# Tuning a Minibinder Against a DUF2255 Family Protein

The target was a DUF2255 family protein from a Chloroflexota bacterium.

Target sequence: MKGMAKKSEDLLWKLAESDEVDIETRRDAKSPLHRTTIWIVPTEDGIYIRSYKGKKGRWYQEAIANPHVTIRVGRRKGAARAEPEHSPLVIRAVNAAYRKKYGERWPEETKEMFKRSILPTTLRLTPA

Starting minibinder: SFFESLKGRYLTRRERRAIQAELRVLRKALKEVKKRGKSAADRAEIALLKQRIKSLVPIYFGDQ

The two are predicted to dock like this:
């Protein structure tokens, strides 16, 4: 299974290079899918996302209820699992990754991603 | 306005790029006004530019 896991992980890393991605979420397998454009950042140890609307974001609430999500860029897609990340060291690395990727073009919005209402919405994406 | 009509909708790439372009223009203008002055007119222009930027950002993200 190493080849399949590596292939999935490579795809997710490639999708994370895009400026933004679409995330597809649903509350459960029988609920409607919703597609939302979000930011995505790679760090040395993983791939992370946050809700710009904090815990009130619909895609975030759906991802918490159902961690099986799909990341899309155009016609390409990758299945992933989204799990909360609360480690202070990882949060600091994720903040630095947001600054690096978005800080010049989106200075105000990047700062918004560091608010106390937003930081707890940090999710790690792994290949499903 | 055109951008206000996009509120709450799933946006096409073209629509997202239009918002990004407008935000870029507004931020450049804001930076220039902040360099220039502290008159009452300059402070009013800064407030207006900030308000316009604030109104566009939620439209770009489009999350319910």
């Amino acid at each position: 299974m190493k080849g399949m896991a590596k292939k999935s992980e490579d795809l997710l890393w490639k999708l994370a290079e895009s400026d933004e991605v679409d995330i597809e979420t649903r509350r459960d397998a029988k609920s409607p899918l919703h597609r939302t454009t979000i930011w995505i950042v790679p760090t040395e140890d993983g791939i992370y996302i946050r809700s710009y609307k904090g815990k009130k974001g619909r895609w975030y609430q759906e991802a918490i209820a159902n961690p099986h999500v799909t990341i899309r860029v155009g016609r390409r897609k990758g299945a992933a699992r989204a799990e909360p990340e609360h480690s202070p060291l990882v949060i600091r690395a994720v903040n630095a990754a947001y600054r690096k990727k978005y800080g010049e073009r989106w200075p105000e919005e990047t700062k918004e991603m560091f608010k106390r209402s937003i930081l707890p919405t940090t999710l790690r994406l792994t290949p499903a | 306005s055109f951008f206000e009509s996009l509120k709450g909708r799933y946006l096409t790439r073209r629509e997202r790029r239009a918002i990004q372009a407008e935000l870029r223009v507004l931020r450049k203008a804001l930076k220039e006004v902040k360099k220039r002055g502290k008159s009452a007119a300059d402070r009013a222009e800064i407030a207006l530019l900030k308000q316009r930027i604030k109104s566009l950002v939620p439209i770009y993200f489009g999350d319910q």

All structures and binding outcomes here came from prediction rather than measurement.

## Step 1: Q64M

The binder's last residue, Gln64, only grazed the target's Lys53 and Arg58. Taken alone, the Q64M variant was predicted to bind more tightly than the starting design, and it became the current lead.

Met64 lay against the target's Thr37, Ile38 and Trp39 and formed a backbone-to-backbone hydrogen bond with Tyr52. The binder's Phe61 also gained contact with the target's Trp106 and Glu109. A flexible, nonpolar side chain probably anchored the tail on this largely hydrophobic patch.

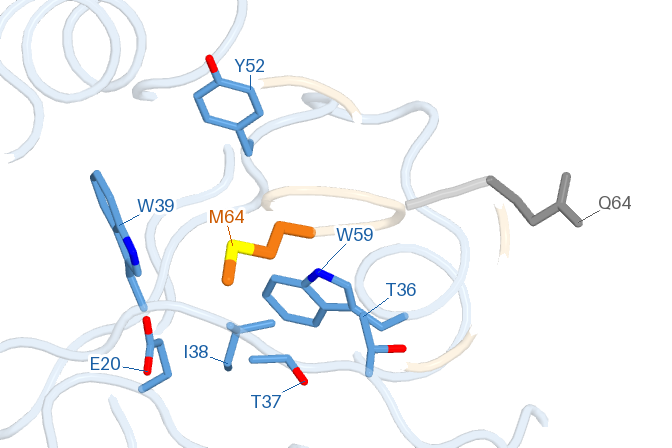
Q64M near the target's Thr37, Ile38, Trp39 and Tyr52, with the old side chain gray, the new one orange and target residues blue. The close-ups each come from a single predicted structure, whose polar contacts are dashed; the text goes by what most predictions agree on, which may be fewer bonds.

## Step 2: Y10Q

Tyr10, in a binder loop, leaned on the target's Asp22 and hydrogen-bonded to it. The Y10Q variant was predicted to be better able to bind, and the mutation was kept.

Gln10 hydrogen-bonded to the target's Thr37 instead. Elsewhere, the binder's Tyr60 gained a hydrogen bond to the target's Trp39, and Met64 settled against Tyr52. The smaller side chain may have let the binder seat more closely.

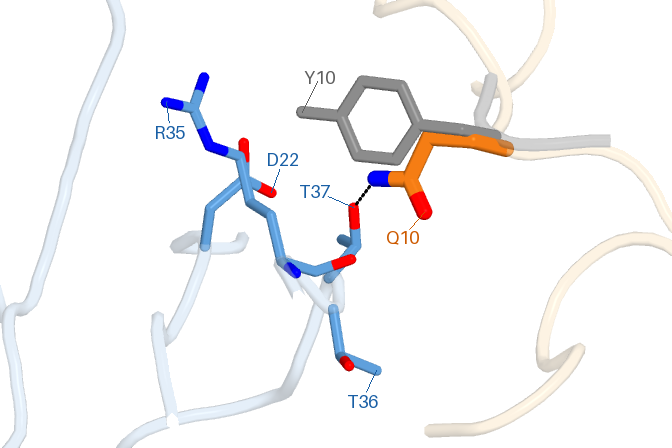
Y10Q with the target's Asp22, Arg35, Thr36 and Thr37.

## Step 3: D63F

Asp63, in the binder's tail, formed a salt bridge with the target's Lys53. On its own, D63F appeared to disfavor binding in the prediction, and it was dropped.

Phe63 merely brushed the target's Thr36, Thr37 and Lys53, while neighboring Met64 lost its hold on Tyr52. The ring apparently found nowhere to bury itself and disturbed the anchor beside it.

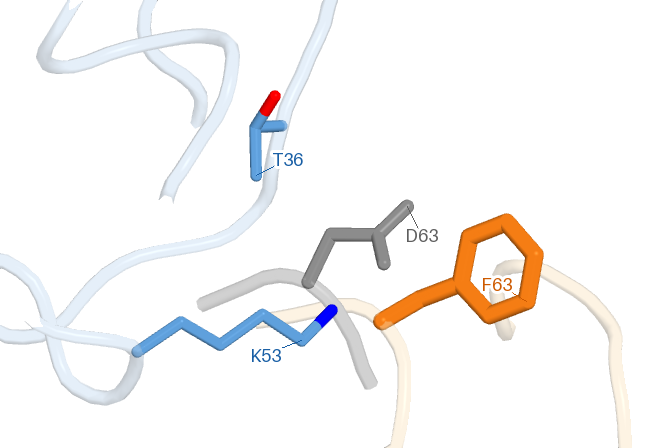
D63F beside the target's Thr36 and Lys53.

## Step 4: R27L

Arg27, on the binder's second helix, paired with the target's Glu109 in a salt bridge. Introducing R27L was predicted to lower binding, so arginine stayed.

Leu27 rested on the target's Arg105 and Trp106, but the binder's Tyr60 lost its contacts with Trp39 and Trp106. The new nonpolar packing seemed a poor exchange for a positive charge facing an acidic stretch of target helix.

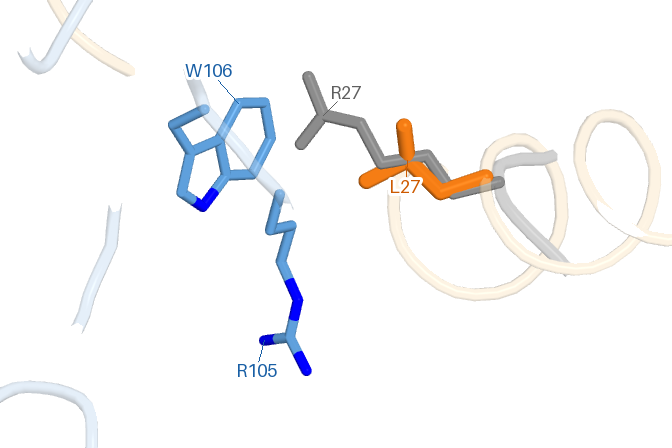
R27L with the target's Arg105 and Trp106.

## Step 5: M64I

The binder's Met64 spanned the target's Thr37, Ile38, Trp39 and Tyr52, with backbone hydrogen bonds to Tyr52 and Trp59. With M64I, computed binding came out far weaker than for the current lead, which was retained.

Ile64 kept only the contact with Thr37. Isoleucine is hydrophobic too, but it is shorter and branches near the backbone, so it probably could not reach across the patch.

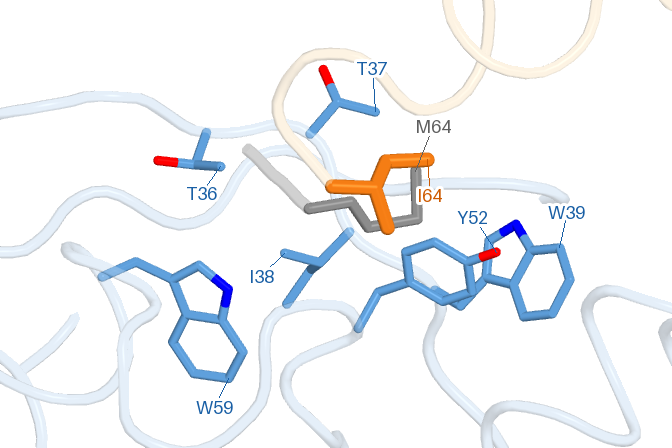
M64I among the target's Thr37, Ile38, Trp39, Tyr52 and Trp59.

## Step 6: R52E

Arg52, on the binder's third helix, had no lasting contact with the target. The R52E variant's predicted affinity sank below that of the current lead, and the mutation was discarded.

Glu52 was equally detached, yet the binder's Arg16, Tyr60 and Asp63 lost polar bonds to the target. Reversing the charge may have acted indirectly, but no local contact explained the result.

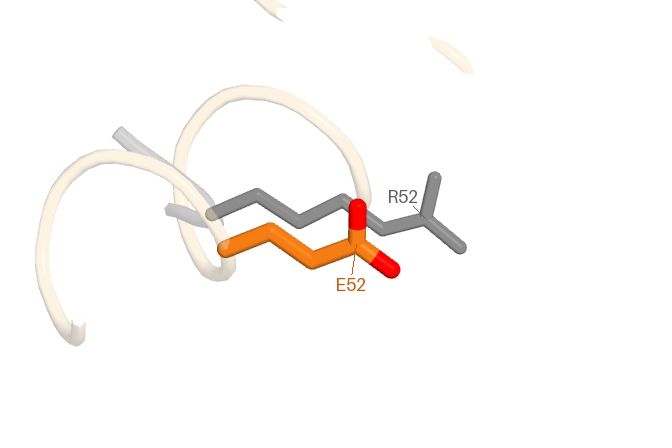
R52E, with no target residue close enough to be drawn.

## Step 7: R17K

Arg17, on the binder's second helix, made a salt bridge with the target's Glu20. Taken alone, the R17K variant was expected to bind about as tightly as the current lead, and it was not adopted.

Lys17 kept the charge but found no steady partner. That particular salt bridge therefore seemed to contribute little.

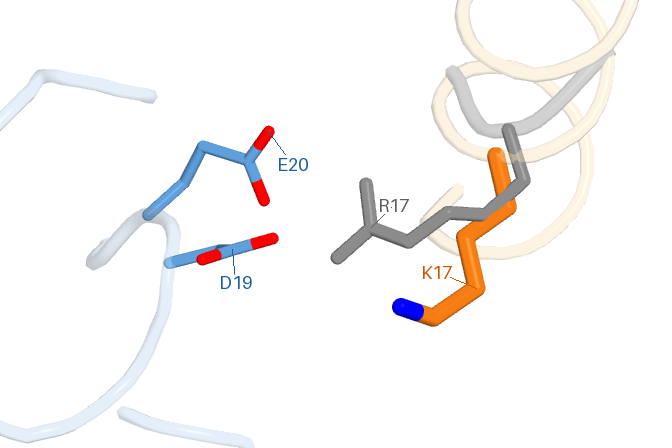
R17K near the target's Asp19 and Glu20.

## Step 8: M64Y

This mutation again replaced the binder's Met64, which covered the target's patch from Thr37 to Trp39 along with Tyr52. The M64Y variant was predicted to be much less able to bind, and methionine remained.

Tyr64 left the patch and only skimmed the target's Thr36, Arg58 and Trp59. The shape of its ring, or its polar tip, may have kept it from seating.

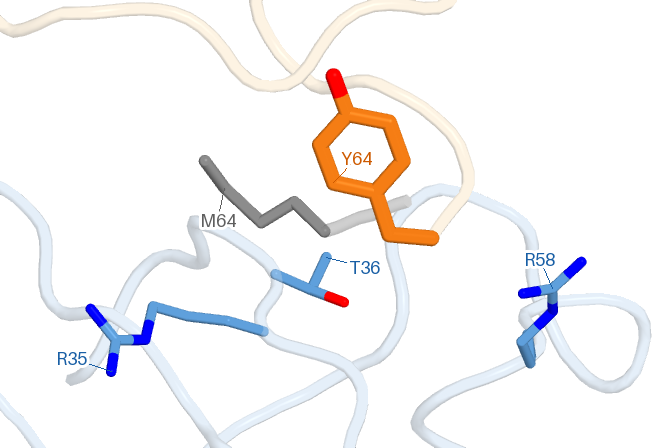
M64Y with the target's Arg35, Thr36 and Arg58.

## Step 9: R17H, V57Y, F61L and G62S

Four binder residues changed together. Arg17 had paired with the target's Glu20, Val57 had touched Glu109, Phe61 had nestled among Trp39, Tyr52, Trp106 and Glu109, and Gly62 had grazed Lys53. As a set, the mutations appeared to disfavor binding strongly in the prediction, and none was kept.

Tyr57 hydrogen-bonded to the target's Glu20 and Trp39, Leu61 no longer reached Trp106, and His17 and Ser62 offered little. The whole binder shifted, pulling its Arg16 off the target's Thr37 and its Leu23 off Trp106. New contacts apparently came at the expense of established ones, though no single mutation could be blamed.

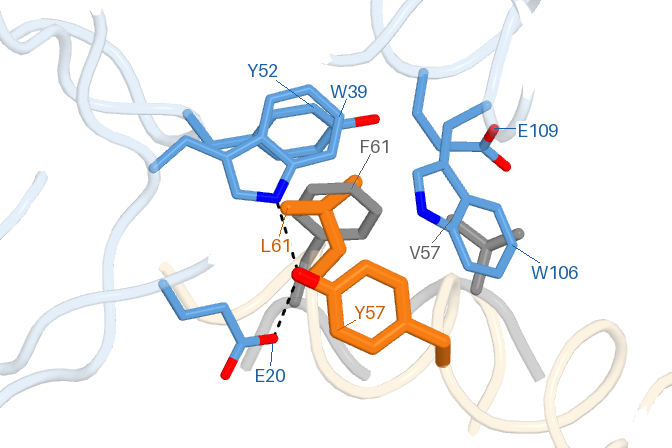
F61L and V57Y with the target's Glu20, Trp39, Tyr52, Trp106 and Glu109.

## Step 10: L23I

Leu23, on the binder's second helix, sat against the target's Trp106. Introducing L23I was predicted to raise binding, and this variant became the current lead.

Ile23 touched the same tryptophan, and the binder's Arg24 drew close to the target's like-charged Arg105. Isoleucine may have fitted the ring more snugly, but the contacts did not account for the gain.

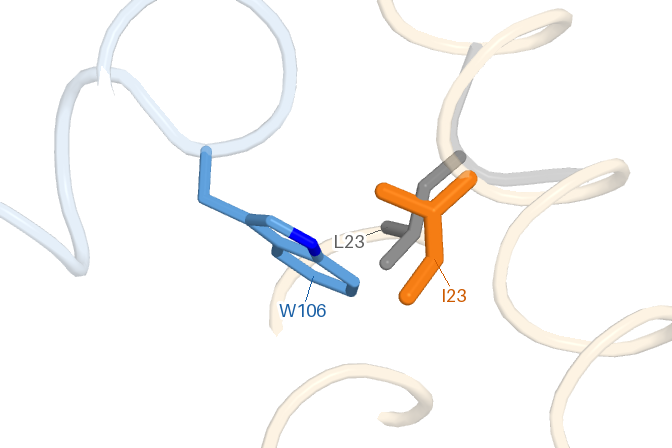
L23I beside the target's Trp106.

## Step 11: V25R

Val25, on the same binder helix, did not engage the target. With V25R, predicted binding came out about equal to that of the current lead, which stood unchanged.

Arg25 made no stable contact either, suggesting that this position faced away from the interface.

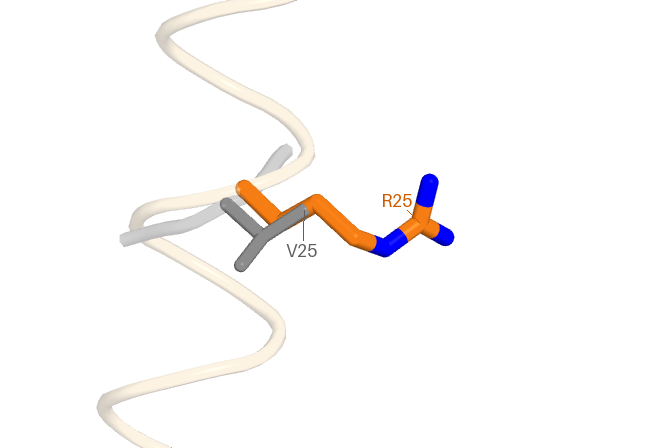
V25R, with no target residue near enough to be shown.

## Step 12: Q20R

Gln20, also on the binder's second helix, lay against the target's Trp106. The Q20R variant's computed affinity fell below that of the current lead, so glutamine was retained.

Arg20 kept that contact and formed a salt bridge with the target's Glu20. However, the binder's Arg17 lost its own bridge to Glu20, and Gln10 and Arg16 lost their hydrogen bonds to the target's Thr37. The new arginine seemed to displace interactions rather than add to them.

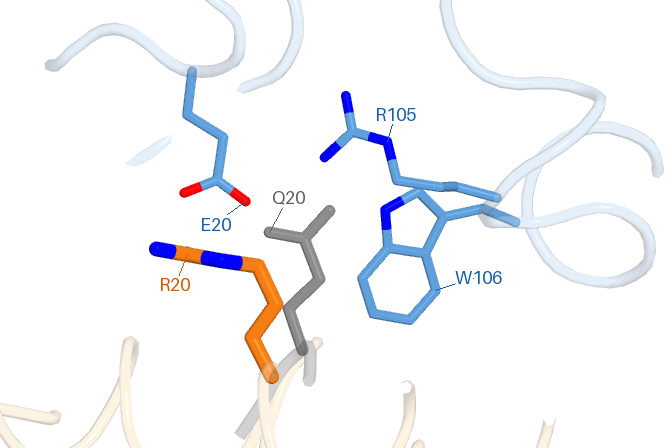
Q20R with the target's Glu20, Arg105 and Trp106.

## Step 13: R24F, G62H, D63G and M64W

Before these mutations, the binder's Arg24 sat near the target's Arg105, Gly62 grazed Lys53, Asp63 paired with Lys53, and Met64 covered the patch around Trp39. Taken together, the changes were predicted to give tighter binding, and all four were carried forward.

Phe24 lay against the target's Arg105, replacing a likely repulsion with a ring that could suit a positive charge. Trp64 covered methionine's patch, extended to Glu20 and hydrogen-bonded through its backbone to Lys53. His62 and Gly63 hardly engaged the target, so the salt bridge from position 63 was dispensable in this setting. Either new aromatic at 24 or 64 might have helped, but neither was tested alone.

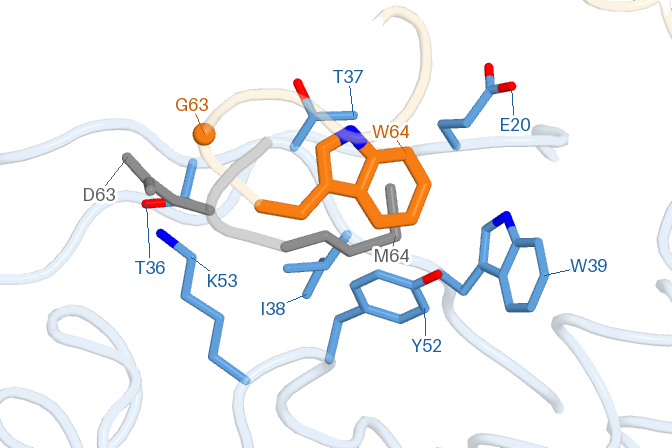
M64W and D63G with the target's Glu20, Thr37, Ile38, Trp39, Tyr52 and Lys53.

## Step 14: R17K, V57Y, G63E and W64M

In the current lead, Arg17 paired with the target's Glu20, Val57 touched Glu109, Gly63 brushed Thr36 and Lys53, and Trp64 anchored the tail. The variant carrying all four mutations was predicted to be far less able to bind, and it was set aside.

Met64 held the target's Ile38, Trp39 and Tyr52 but not Glu20 or Thr37. Tyr57 touched Trp106 and Glu109, while Lys17 and Glu63 did little. The binder's Arg27 also lost its salt bridge to Glu109. That loss and the smaller anchor may both have mattered, but their effects could not be separated.

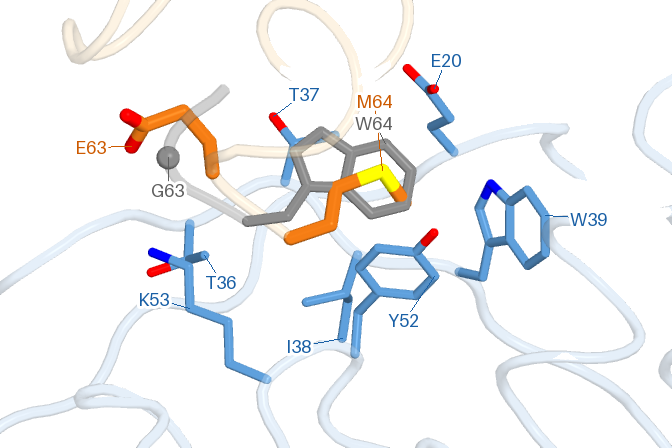
W64M and G63E with the target's Glu20, Thr36, Thr37, Ile38, Trp39 and Tyr52.

## Step 15: K7R

Lys7, in a binder loop, stayed clear of the target. On its own, K7R appeared neutral for predicted binding, and lysine was kept.

Arg7 also stayed clear, as might be expected of a conservative swap outside the interface.

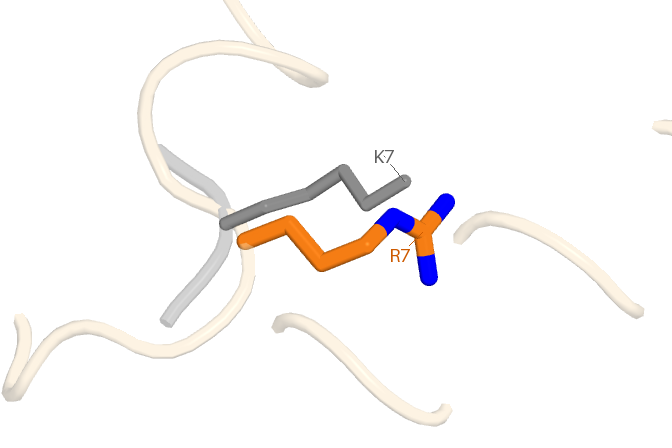
K7R, with no target residue within drawing distance.

## Step 16: R27E

The binder's Arg27 lay along the target's Pro107 and Glu108 and formed a salt bridge with Glu109. Introducing R27E was predicted to lower binding sharply, and the current lead was retained.

Glu27 had only a glancing contact with the target's Arg105. Where leucine had removed the attraction to the target's glutamates, an acidic side chain probably added repulsion, consistent with the larger loss.

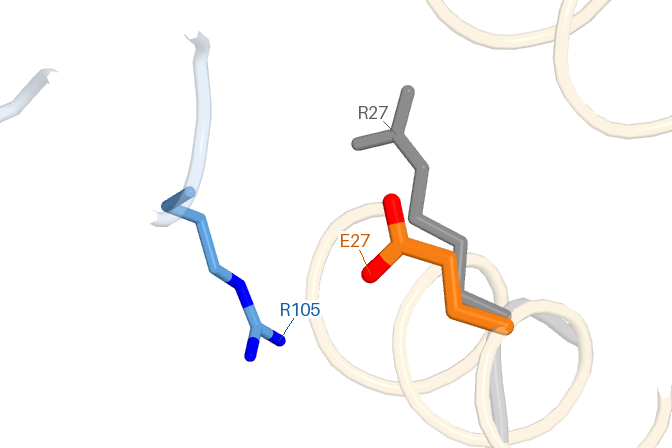
R27E near the target's Arg105.

## What the Target Wants from a Binder

The best design emerged from step 13 and carried Y10Q, L23I, R24F, G62H, D63G and Q64W. It was predicted to bind far better than the starting design, with a confidently modelled interface.

Final minibinder: SFFESLKGRQLTRRERRAIQAEIFVLRKALKEVKKRGKSAADRAEIALLKQRIKSLVPIYFHGW

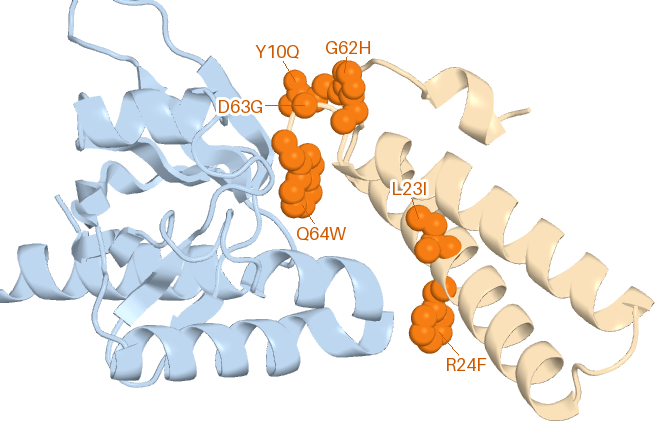
The whole final complex, with the target pale blue, the binder pale orange and side chains that differ from the start as orange spheres.

The predictions favored a far-reaching hydrophobic side chain at binder position 64, covering the target's Thr37, Ile38, Trp39 and Tyr52. Methionine served, as did tryptophan in combination with other mutations, whereas isoleucine and tyrosine failed to seat. They also favored arginine at position 27, opposite the target's Glu109, over leucine and especially glutamate.

Between those sites, the binder's Gln20, Ile23, Tyr60 and Phe61 gathered around the target's Trp106, with Phe24 against Arg105, Val57 against Glu109 and Arg16 against Thr37. Isoleucine was preferred to leucine at position 23, and glutamine to tyrosine at position 10. Positions 7, 17 and 25 tolerated the single changes tried.

The predictions argued against arginine at binder position 20, phenylalanine at 63 and glutamate at 52. Tyrosine at 57 was suspect, although it was only tested alongside other mutations. Overall, they favored contacts that added to the existing interface without displacing it.